Side-chain replacements in an antibody Fv modelled against a DUF1659 domain-containing protein

The target is a DUF1659 domain-containing protein, represented by this sequence: MNFELAEQSIQYTFGNKRYTNGLKSRMIKNVKKGAAADDLKKVGQAIAGLQEDSLDDVILVQKQRVIEAAE

The starting Fv, with residues numbered sequentially along each chain, is: VH: QVQLVQSGAEVKKPGASVKVSCKAFGYGFTRSIIHWVRQAPGQGLEWVGWIIIELGIRNYAQKFQGRVTMTRDTSISTAYMELSRLRSDDTAVYYCARDLPRSLALGIWGQGTMVTVSS VL: DIQMTQSPSSVSASVGDRVTIACRASESVDDDLNWYQQRPGKAPQLLIYAASNLKSGVPSRFSGSGSGTDFTLTINSLQPEDFATYYCQQDQFLPFTFGGGTKLEIK

This is the structural model for those sequences.
Amino acid sequence: MNFELAEQSIQYTFGNKRYTNGLKSRMIKNVKKGAAADDLKKVGQAIAGLQEDSLDDVILVQKQRVIEAAE
Amino acid sequence: QVQLVQSGAEVKKPGASVKVSCKAFGYGFTRSIIHWVRQAPGQGLEWVGWIIIELGIRNYAQKFQGRVTMTRDTSISTAYMELSRLRSDDTAVYYCARDLPRSLALGIWGQGTMVTVSS
Amino acid sequence: DIQMTQSPSSVSASVGDRVTIACRASESVDDDLNWYQQRPGKAPQLLIYAASNLKSGVPSRFSGSGSGTDFTLTINSLQPEDFATYYCQQDQFLPFTFGGGTKLEIK
């Protein structure tokens, strides 16, 4: 049995005291396979800059399907 | 003060491509995100995608993957959307829009560019 | 993708009336819900961002409320210029998604 990547998304957590718990999340769905972690962080930093927030966390979220191993 | 001005209307045949421009006036083009939204005649609004101007990084709605390309030229503060392999159901007004400060809400909109696809 | 459902799809009202438009998200979008007004032949214009914040220059007769999945746009004391189509839109998840619109017509 193997795993096959079915989908992935990236969750950004932004920090600012104006938020109820000091934190706010946004999610980008349908992230391409093989996206570099550096590029994903740069996107989060760009969004944080627009929001005037800190970038507190970057989490890659994956769903993987269990499949039959070839031979 | 901040304004987005789009290129003029286009008439295209099926199978062709169209490239719409969106020129920004005012501050902060390089540090902005430009979104593209379309509206078919008599229909609602549909998000096509965005480009993060400083990075050149794009995200497209799934239905446009493989047919849309968003680019920019920061030296002339202009964003572009190119849609290829046009079909009649691509007939729509295409808007560019920019986020507000401290928000991702689309606070500034171009005037729209009508793209008509007919044989 | 997040489905945004607006109701009603159209409403007829008179100048001076109070109108309420509903928007429901298929899953929680917290307060990341925006409202736009589109007059015939014009580009959309932002009215409300983050569920309840009026954009600068928008008249105080417009108000927004809600969080999570259920949101409301209220227009108090309708004016002639308010007859337009209204869209909700979530910006917590990419791709961004819009409601189907609510057309507000003169009775």
């Amino acid at each position: 049995m193997n795993f096959e990547l079915a989908e992935q998304s990236i969750q950004y957590t932004f920090g600012n005291k104006r938020y109820t718990n000091g934190l706010k999340s946004r999610m980008i769905k349908n992230v391409k396979k093989g996206a570099a972690a550096d590029d994903l962080k740069k996107v989060g930093q760009a969004i944080a800059g627009l929001q005037e927030d800190s970038l507190d966390d970057v989490i890659l979220v994956q769903k993987q399907r269990v499949i039959e191993a070839a031979e | 003060q901040v304004q987005l001005v789009q290129s003029g209307a286009e008439v295209k045949k099926p199978g062709a491509s169209v490239k719409v421009s969106c020129k920004a006036f005012g501050y902060g083009f390089t540090r902005s995100i430009i979104h593209w939204v379309r509206q078919a005649p008599g229909q609602g609004l549909e998000w096509v995608g965005w480009i993060i101007i400083e990075l050149g990084i794009r995200n497209y709605a799934q239905k446009f993957q493989g047919r849309v390309t968003m680019t920019r030229d920061t030296s002339i503060s202009t964003a572009y959307m190119e849609l290829s392999r046009l079909r009649s159901d691509d007939t729509a007004v295409y808007y560019c829009a920019r986020d507000l400060p401290r928000s991702l809400a689309l606070g500034i909109w171009g005037q729209g560019t009508m793209v008509t696809v007919s044989s | 993708d997040i489905q945004m459902t607006q109701s009603p799809s159209s409403v007829s009202a008179s100048v001076g009336d109070r109108v309420t438009i509903a928007c429901r998200a298929s899953e929680s979008v917290d307060d990341d819900l925006n409202w736009y007004q589109q007059r015939p032949g014009k580009a959309p214009q932002l009215l409300i961002y983050a569920a309840s914040n009026l954009k600068s220059g928008v008249p105080s007769r417009f108000s927004g409320s809600g969080s999570g999945t259920d949101f409301t746009l209220t227009i108090n004391s309708l004016q002639p210029e308010d007859f337009a189509t209204y869209y909700c839109q979530q910006d917590q998840f990419l791709p961004f998604t819009f409601g189907g619109g609510t057309k507000l017509e003169i009775k």

Every structure and every judgement about binding below comes from computation, and none from experiment.

The first candidate changes heavy serine 32 to valine in CDR-H1 and light phenylalanine 93 to proline in CDR-L3, and is level with the start by the score. Either residue at heavy position 32 only grazes target Leu50, and the proline lies against target Met27 as the phenylalanine does. Nearby, light Gln92 trades its main-chain hydrogen bond with target Met27 for a bond to the backbone of target Ser25, and light Pro95 meets target Lys29. The start remains the working design.

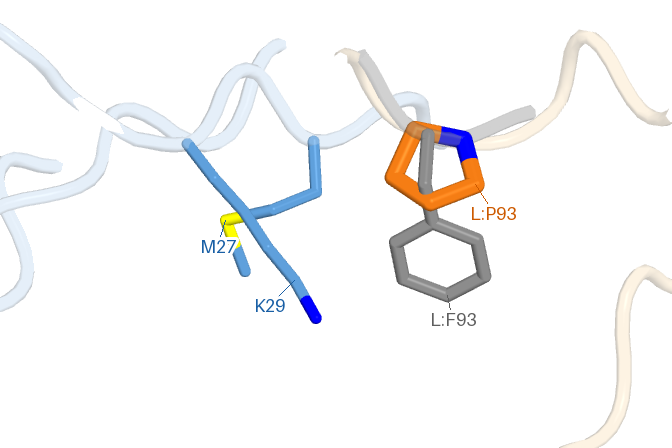
Light phenylalanine 93 to proline beside target Met27 and Lys29, with the old side chain in gray, the new in orange and target residues in blue. The close-ups each come from a single predicted structure, whose polar contacts are dashed; some don't hold up in repeat predictions, and the text doesn't count them.

Replacing heavy serine 103 with asparagine in CDR-H3, together with light glutamate 27 to aspartate in CDR-L1, makes no appreciable difference to the score. The heavy residue shifts its faint contact from target Leu50 to Gln51, while the shorter light-chain acid loses a marginal approach to target Lys29. Neither replacement is kept.

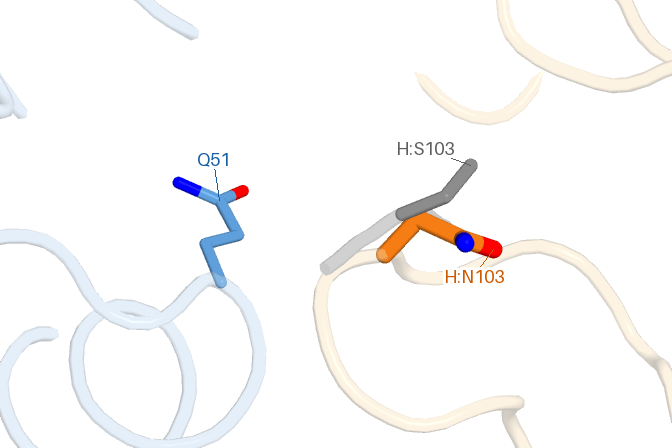
Heavy serine 103 to asparagine, with target Gln51.

A candidate combining heavy arginine 31 to tyrosine in CDR-H1 with heavy arginine 102 to tyrosine in CDR-H3 is inferior by the score. In the working design, heavy Arg31 merely brushes target Leu50, whereas heavy Arg102 shares a main-chain hydrogen bond with that leucine and forms a salt bridge with target Glu52. Losing Arg102 is the likelier cause, but the candidate cannot be placed reliably on the target, so its new contacts are unknown.

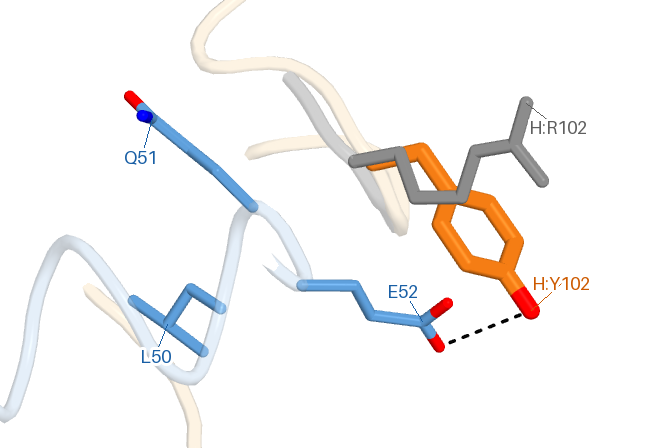
Heavy arginine 102 to tyrosine, with target Leu50, Gln51 and Glu52.

Heavy leucine 55 to isoleucine in CDR-H2, paired with light phenylalanine 96 to methionine in CDR-L3, proves superior by the score. The isoleucine keeps the contact with Lys42 on the target helix, while heavy Ile52 gains packing against target Ala46 and heavy Ile57 against target Asp39. Light residue 96 has no lasting target contact in either form. Better seating of CDR-H2 is a plausible explanation, although the two effects cannot be separated. Both replacements enter the working design.

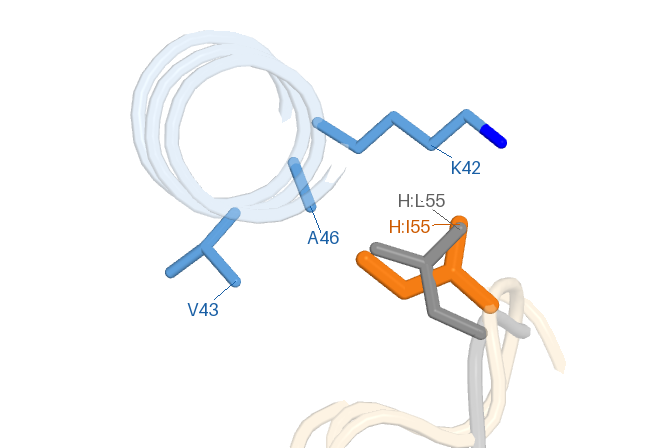
Heavy leucine 55 to isoleucine, with target Lys42, Val43 and Ala46.

With heavy aspartate 99 to glutamate in CDR-H3 and light leucine 94 to proline in CDR-L3, the next candidate is far inferior by the score. Beforehand, heavy Asp99 rests against target Leu50, and light Leu94 lies on target Ile28 while pairing its backbone with target Met27 and Lys29. Proline lacks an amide hydrogen and could disrupt this strand-like pairing. No dependable model of the new complex emerges, however, and the longer acid may also contribute.

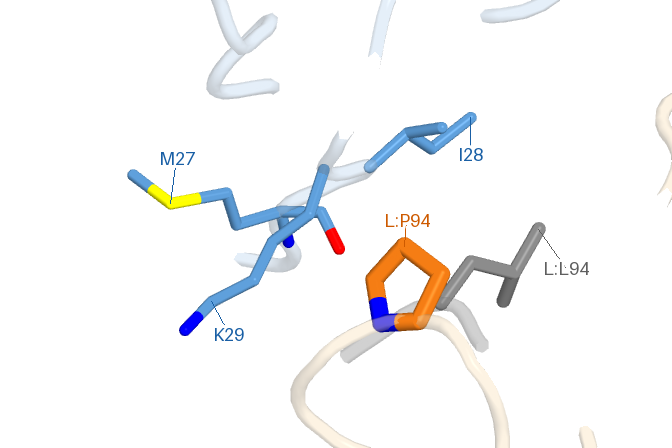
Light leucine 94 to proline, superimposed on the working design's pose, with target Met27, Ile28 and Lys29.

The single replacement of heavy serine 103 to tyrosine is far superior by the score and is carried forward. The serine only skims target Leu50, and even the tyrosine makes just glancing contact with target Arg18 and Leu50. Around it, the backbone of heavy Arg102 gains a hydrogen bond to target Arg18, heavy Leu104 settles against target Leu50, and heavy Gln62 bonds to target Asn30, although light Asp32 loses its salt bridge with target Arg26. The aromatic ring may therefore act mainly by positioning CDR-H3.

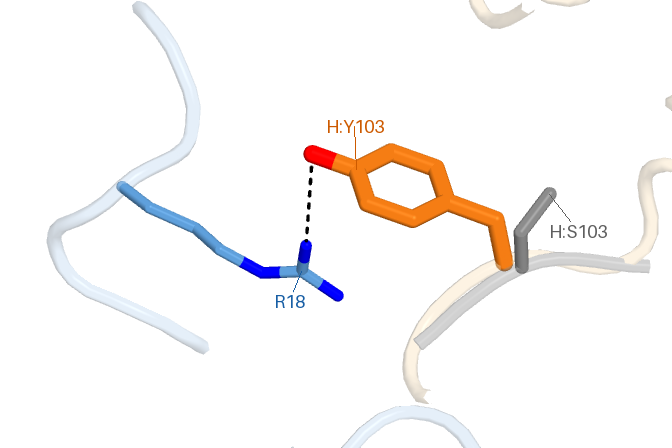
Heavy serine 103 to tyrosine, with target Arg18.

Changing light aspartate 32 to glutamate in CDR-L1 gives a candidate that the score rates far inferior. The longer acid keeps the salt bridge with target Lys24, packs against that lysine and also pairs with target Arg26. Meanwhile heavy Arg102 loses its packing and backbone hydrogen bond with target Arg18. The added charge pair seems to come at a greater cost to the fit of CDR-H3.

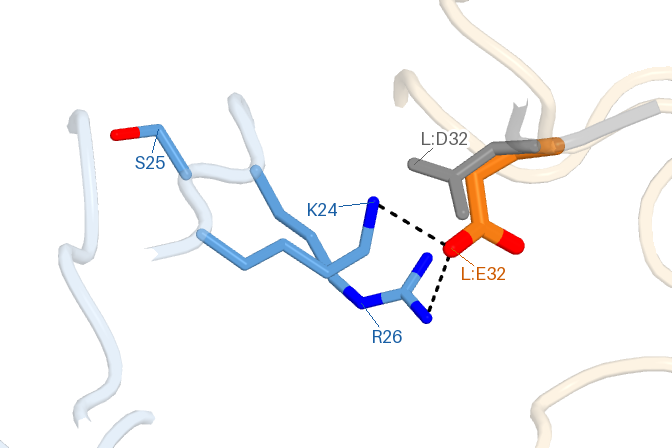
Light aspartate 32 to glutamate, with target Lys24, Ser25 and Arg26.

Heavy arginine 102 to glycine and light phenylalanine 93 to tyrosine are together far inferior by the score. The arginine lies against target Arg18 and Glu52 and pairs its charge with the latter, whereas the glycine has only faint contact with target Arg18, Leu50 and Gln51. Heavy Leu104 also leaves target Leu50. Since either ring at light position 93 covers target Met27 and Lys29, suspicion falls on the glycine.

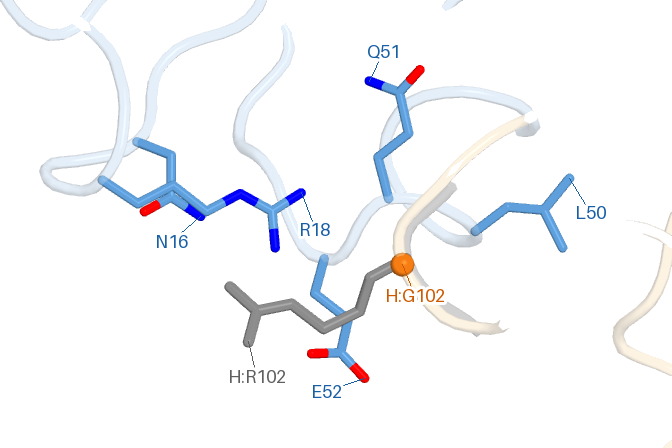
Heavy arginine 102 to glycine, with target Asn16, Arg18, Leu50, Gln51 and Glu52.

By the score, heavy isoleucine 55 to valine is inferior to the working design. Isoleucine reaches target Lys42 and Val43, but valine, with the same branching and one carbon fewer, holds no persistent contact. This position appears to need enough aliphatic length to span the gap to the helix.

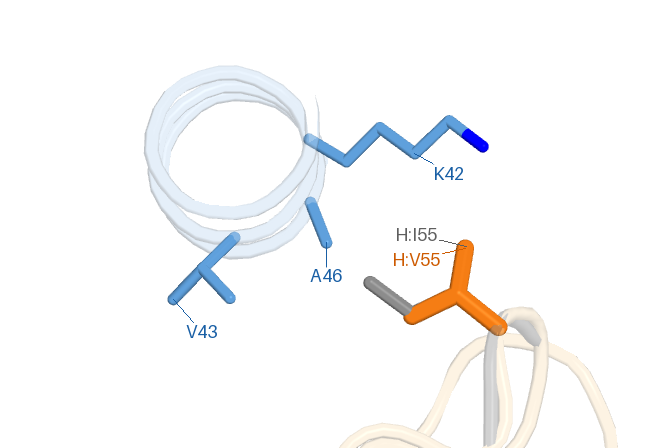
Heavy isoleucine 55 to valine, with target Lys42, Val43 and Ala46.

In CDR-L3, light glutamine 92 to tyrosine comes out inferior by the score. The main-chain bond with target Met27 survives, but the glutamine's hydrogen bond to the backbone of target Ser25 gives way to packing against target Ser25 and Arg26. Light Asp32 regains its salt bridge with that arginine. The target strand seems better served here by a hydrogen-bonding amide than by aromatic bulk.

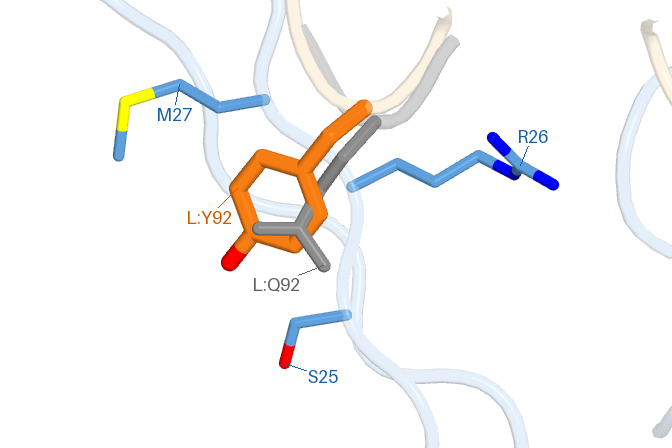
Light glutamine 92 to tyrosine, with target Ser25, Arg26 and Met27.

Made alone, heavy arginine 102 to glycine is far inferior by the score. This time the glycine preserves the backbone hydrogen bonds to target Arg18 and Leu50, but packing against target Arg18 and Glu52 disappears, as does the salt bridge. Elsewhere heavy Gln62 releases target Asn30 and light Asp32 pairs with target Arg26. The heavy arginine's side chain thus appears valuable in itself, despite lying close to the like charge of target Arg18.

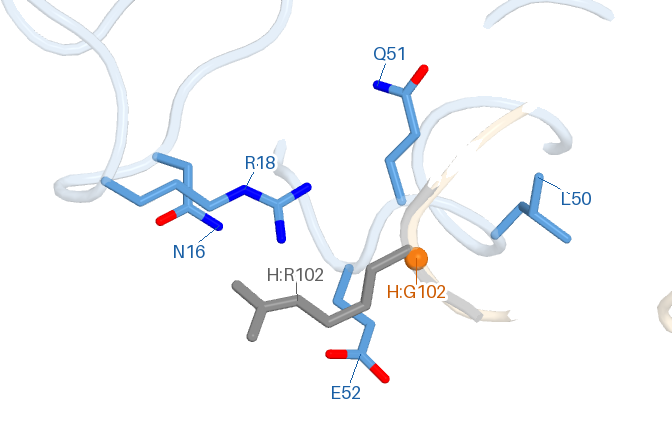
Heavy arginine 102 to glycine as a single replacement, with target Arg18, Leu50 and Glu52.

The candidate carrying heavy isoleucine 57 to valine in CDR-H2 and light aspartate 91 to isoleucine in CDR-L3 is inferior by the score. The valine still touches target Val43, but heavy Ile52, Ile55 and Leu104 lose packing against target Val43, Lys42 and Leu50, respectively. Light Ile91 keeps the backbone hydrogen bond to target Arg26 without the aspartate's salt bridge. Either replacement could be responsible for the looser fit along the helix.

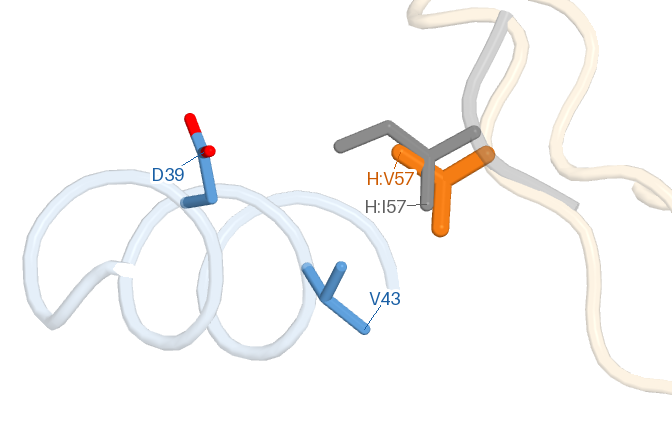
Heavy isoleucine 57 to valine, with target Asp39 and Val43.

Heavy aspartate 99 to asparagine with light aspartate 91 to glycine is superior by the score, and this candidate becomes the working design. Heavy residue 99 gives up its contact with target Leu50, and light residue 91 loses its salt bridge with target Arg26 while retaining the backbone bond. Light Asp32 now pairs with that arginine, light Gln92 bonds to target Lys24, and heavy Ile55 reaches target Ala46. Against this, heavy Ile52, Gln62 and Leu104 lose contact with target Val43, Asn30 and Leu50, respectively. Glycine may give neighbouring residues room to adjust, but the gain belongs to the pair of replacements.

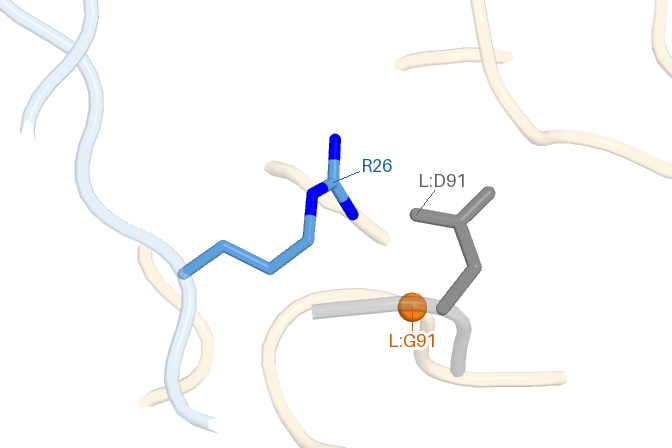
Light aspartate 91 to glycine, with target Arg26.

Two CDR-L3 replacements, light glutamine 92 to threonine and light leucine 94 to methionine, leave the score essentially unchanged and are not adopted. Threonine lacks the glutamine's side-chain hydrogen bonds to target Lys24 and Ser25. Methionine keeps the contact with target Ile28 and adds target Arg26, while heavy Ile52 returns to target Val43. Backbone pairing with target Met27 and Lys29 persists, and the extra packing may offset the polar losses.

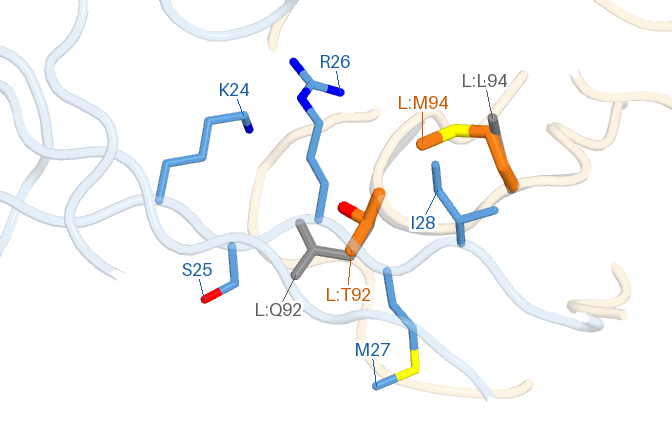
Light leucine 94 to methionine and light glutamine 92 to threonine, with target Lys24 through Ile28.

Light glycine 91 to threonine yields an inferior candidate by the score. The backbone bond to target Arg26 remains and heavy Ile52 regains target Val43, but light Gln92 loses a hydrogen bond to target Ser25 and heavy Ile55 leaves target Ala46. A branched side chain may crowd this position, which would also fit the earlier candidate containing isoleucine here.

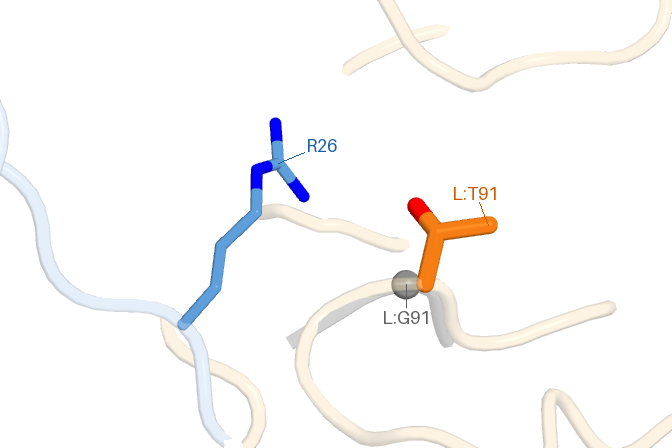
Light glycine 91 to threonine, with target Arg26.

For light proline 95 to glutamate in CDR-L3, the score is about that of the working design. Proline scarcely reaches target Lys29 and Asn30, whereas glutamate hydrogen-bonds to their backbones and lies against target Ile28 and Lys29. Heavy Ile52 and light Leu94 also gain packing. However, light Leu94 loses its main-chain bond with target Lys29, and heavy Trp50 leaves target Ile47. The changes apparently cancel, and the proline stays.

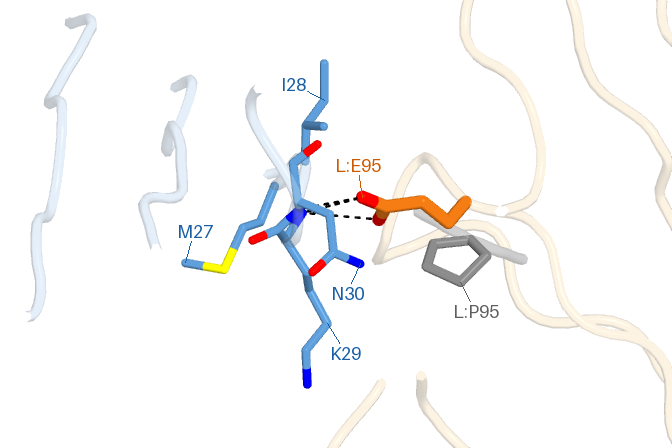
Light proline 95 to glutamate, with target Met27, Ile28, Lys29 and Asn30.

Heavy leucine 104 to glycine, in CDR-H3, is far inferior by the score. The leucine lies against target Arg26, and the glycine has no stable contact. The salt bridge from light Asp32 to that arginine also goes, along with a hydrogen bond from light Gln92 to target Ser25. The leucine probably helps hold the target's long arginine side chain where the light chain can engage it.

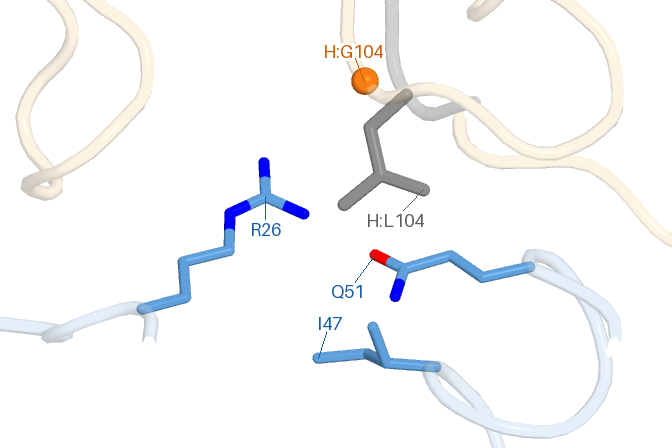
Heavy leucine 104 to glycine, with target Arg26, Ile47 and Gln51.

The best design overall carries heavy Ile55, Asn99 and Tyr103 with light Gly91 and Met96. It is far superior to the start by the score, and its interface is predicted with confidence.

Its sequence is: VH: QVQLVQSGAEVKKPGASVKVSCKAFGYGFTRSIIHWVRQAPGQGLEWVGWIIIEIGIRNYAQKFQGRVTMTRDTSISTAYMELSRLRSDDTAVYYCARNLPRYLALGIWGQGTMVTVSS VL: DIQMTQSPSSVSASVGDRVTIACRASESVDDDLNWYQQRPGKAPQLLIYAASNLKSGVPSRFSGSGSGTDFTLTINSLQPEDFATYYCQQGQFLPMTFGGGTKLEIK

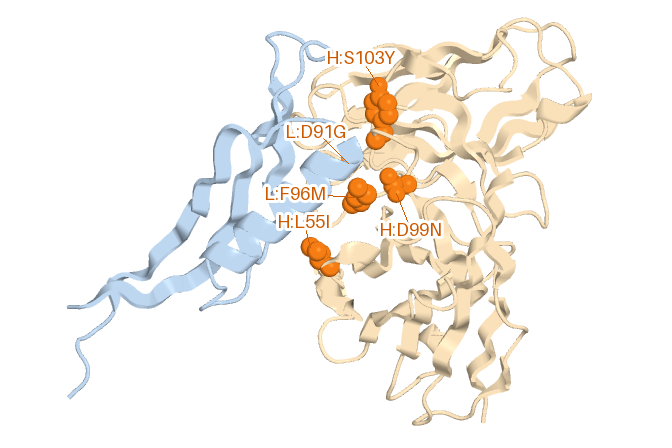
The whole final complex, with the target in pale blue, the binder in pale orange and side chains that differ from the start as orange spheres.

The predictions favor a binder that engages both the target's helix and its strand. Along the helix they favor hydrophobic side chains: heavy Ile33 on target Leu50, heavy Trp50 on target Ile47, heavy Ile57 on target Val43, and heavy Ile55 across target Lys42, Val43 and Ala46. In CDR-H3 they favor a long, basic residue at heavy 102 against target Arg18 and Glu52, tyrosine at heavy 103, and leucine at heavy 104 against target Arg26.

Along the strand, predicted binding rests on the backbones of light residues 92 and 94 pairing with target Met27 and Lys29, and on the short acid of light Asp32 meeting target Lys24 and Arg26. Glycine is preferred at light 91, in the company of heavy Asn99. The predictions argue against glycine at heavy 102 or 104, a shorter side chain at heavy 55, a longer acid at light 32, threonine at light 91 and tyrosine at light 92. Tyrosine at heavy 102, isoleucine at light 91 and proline at light 94 are also suspect, although each appears only alongside another replacement.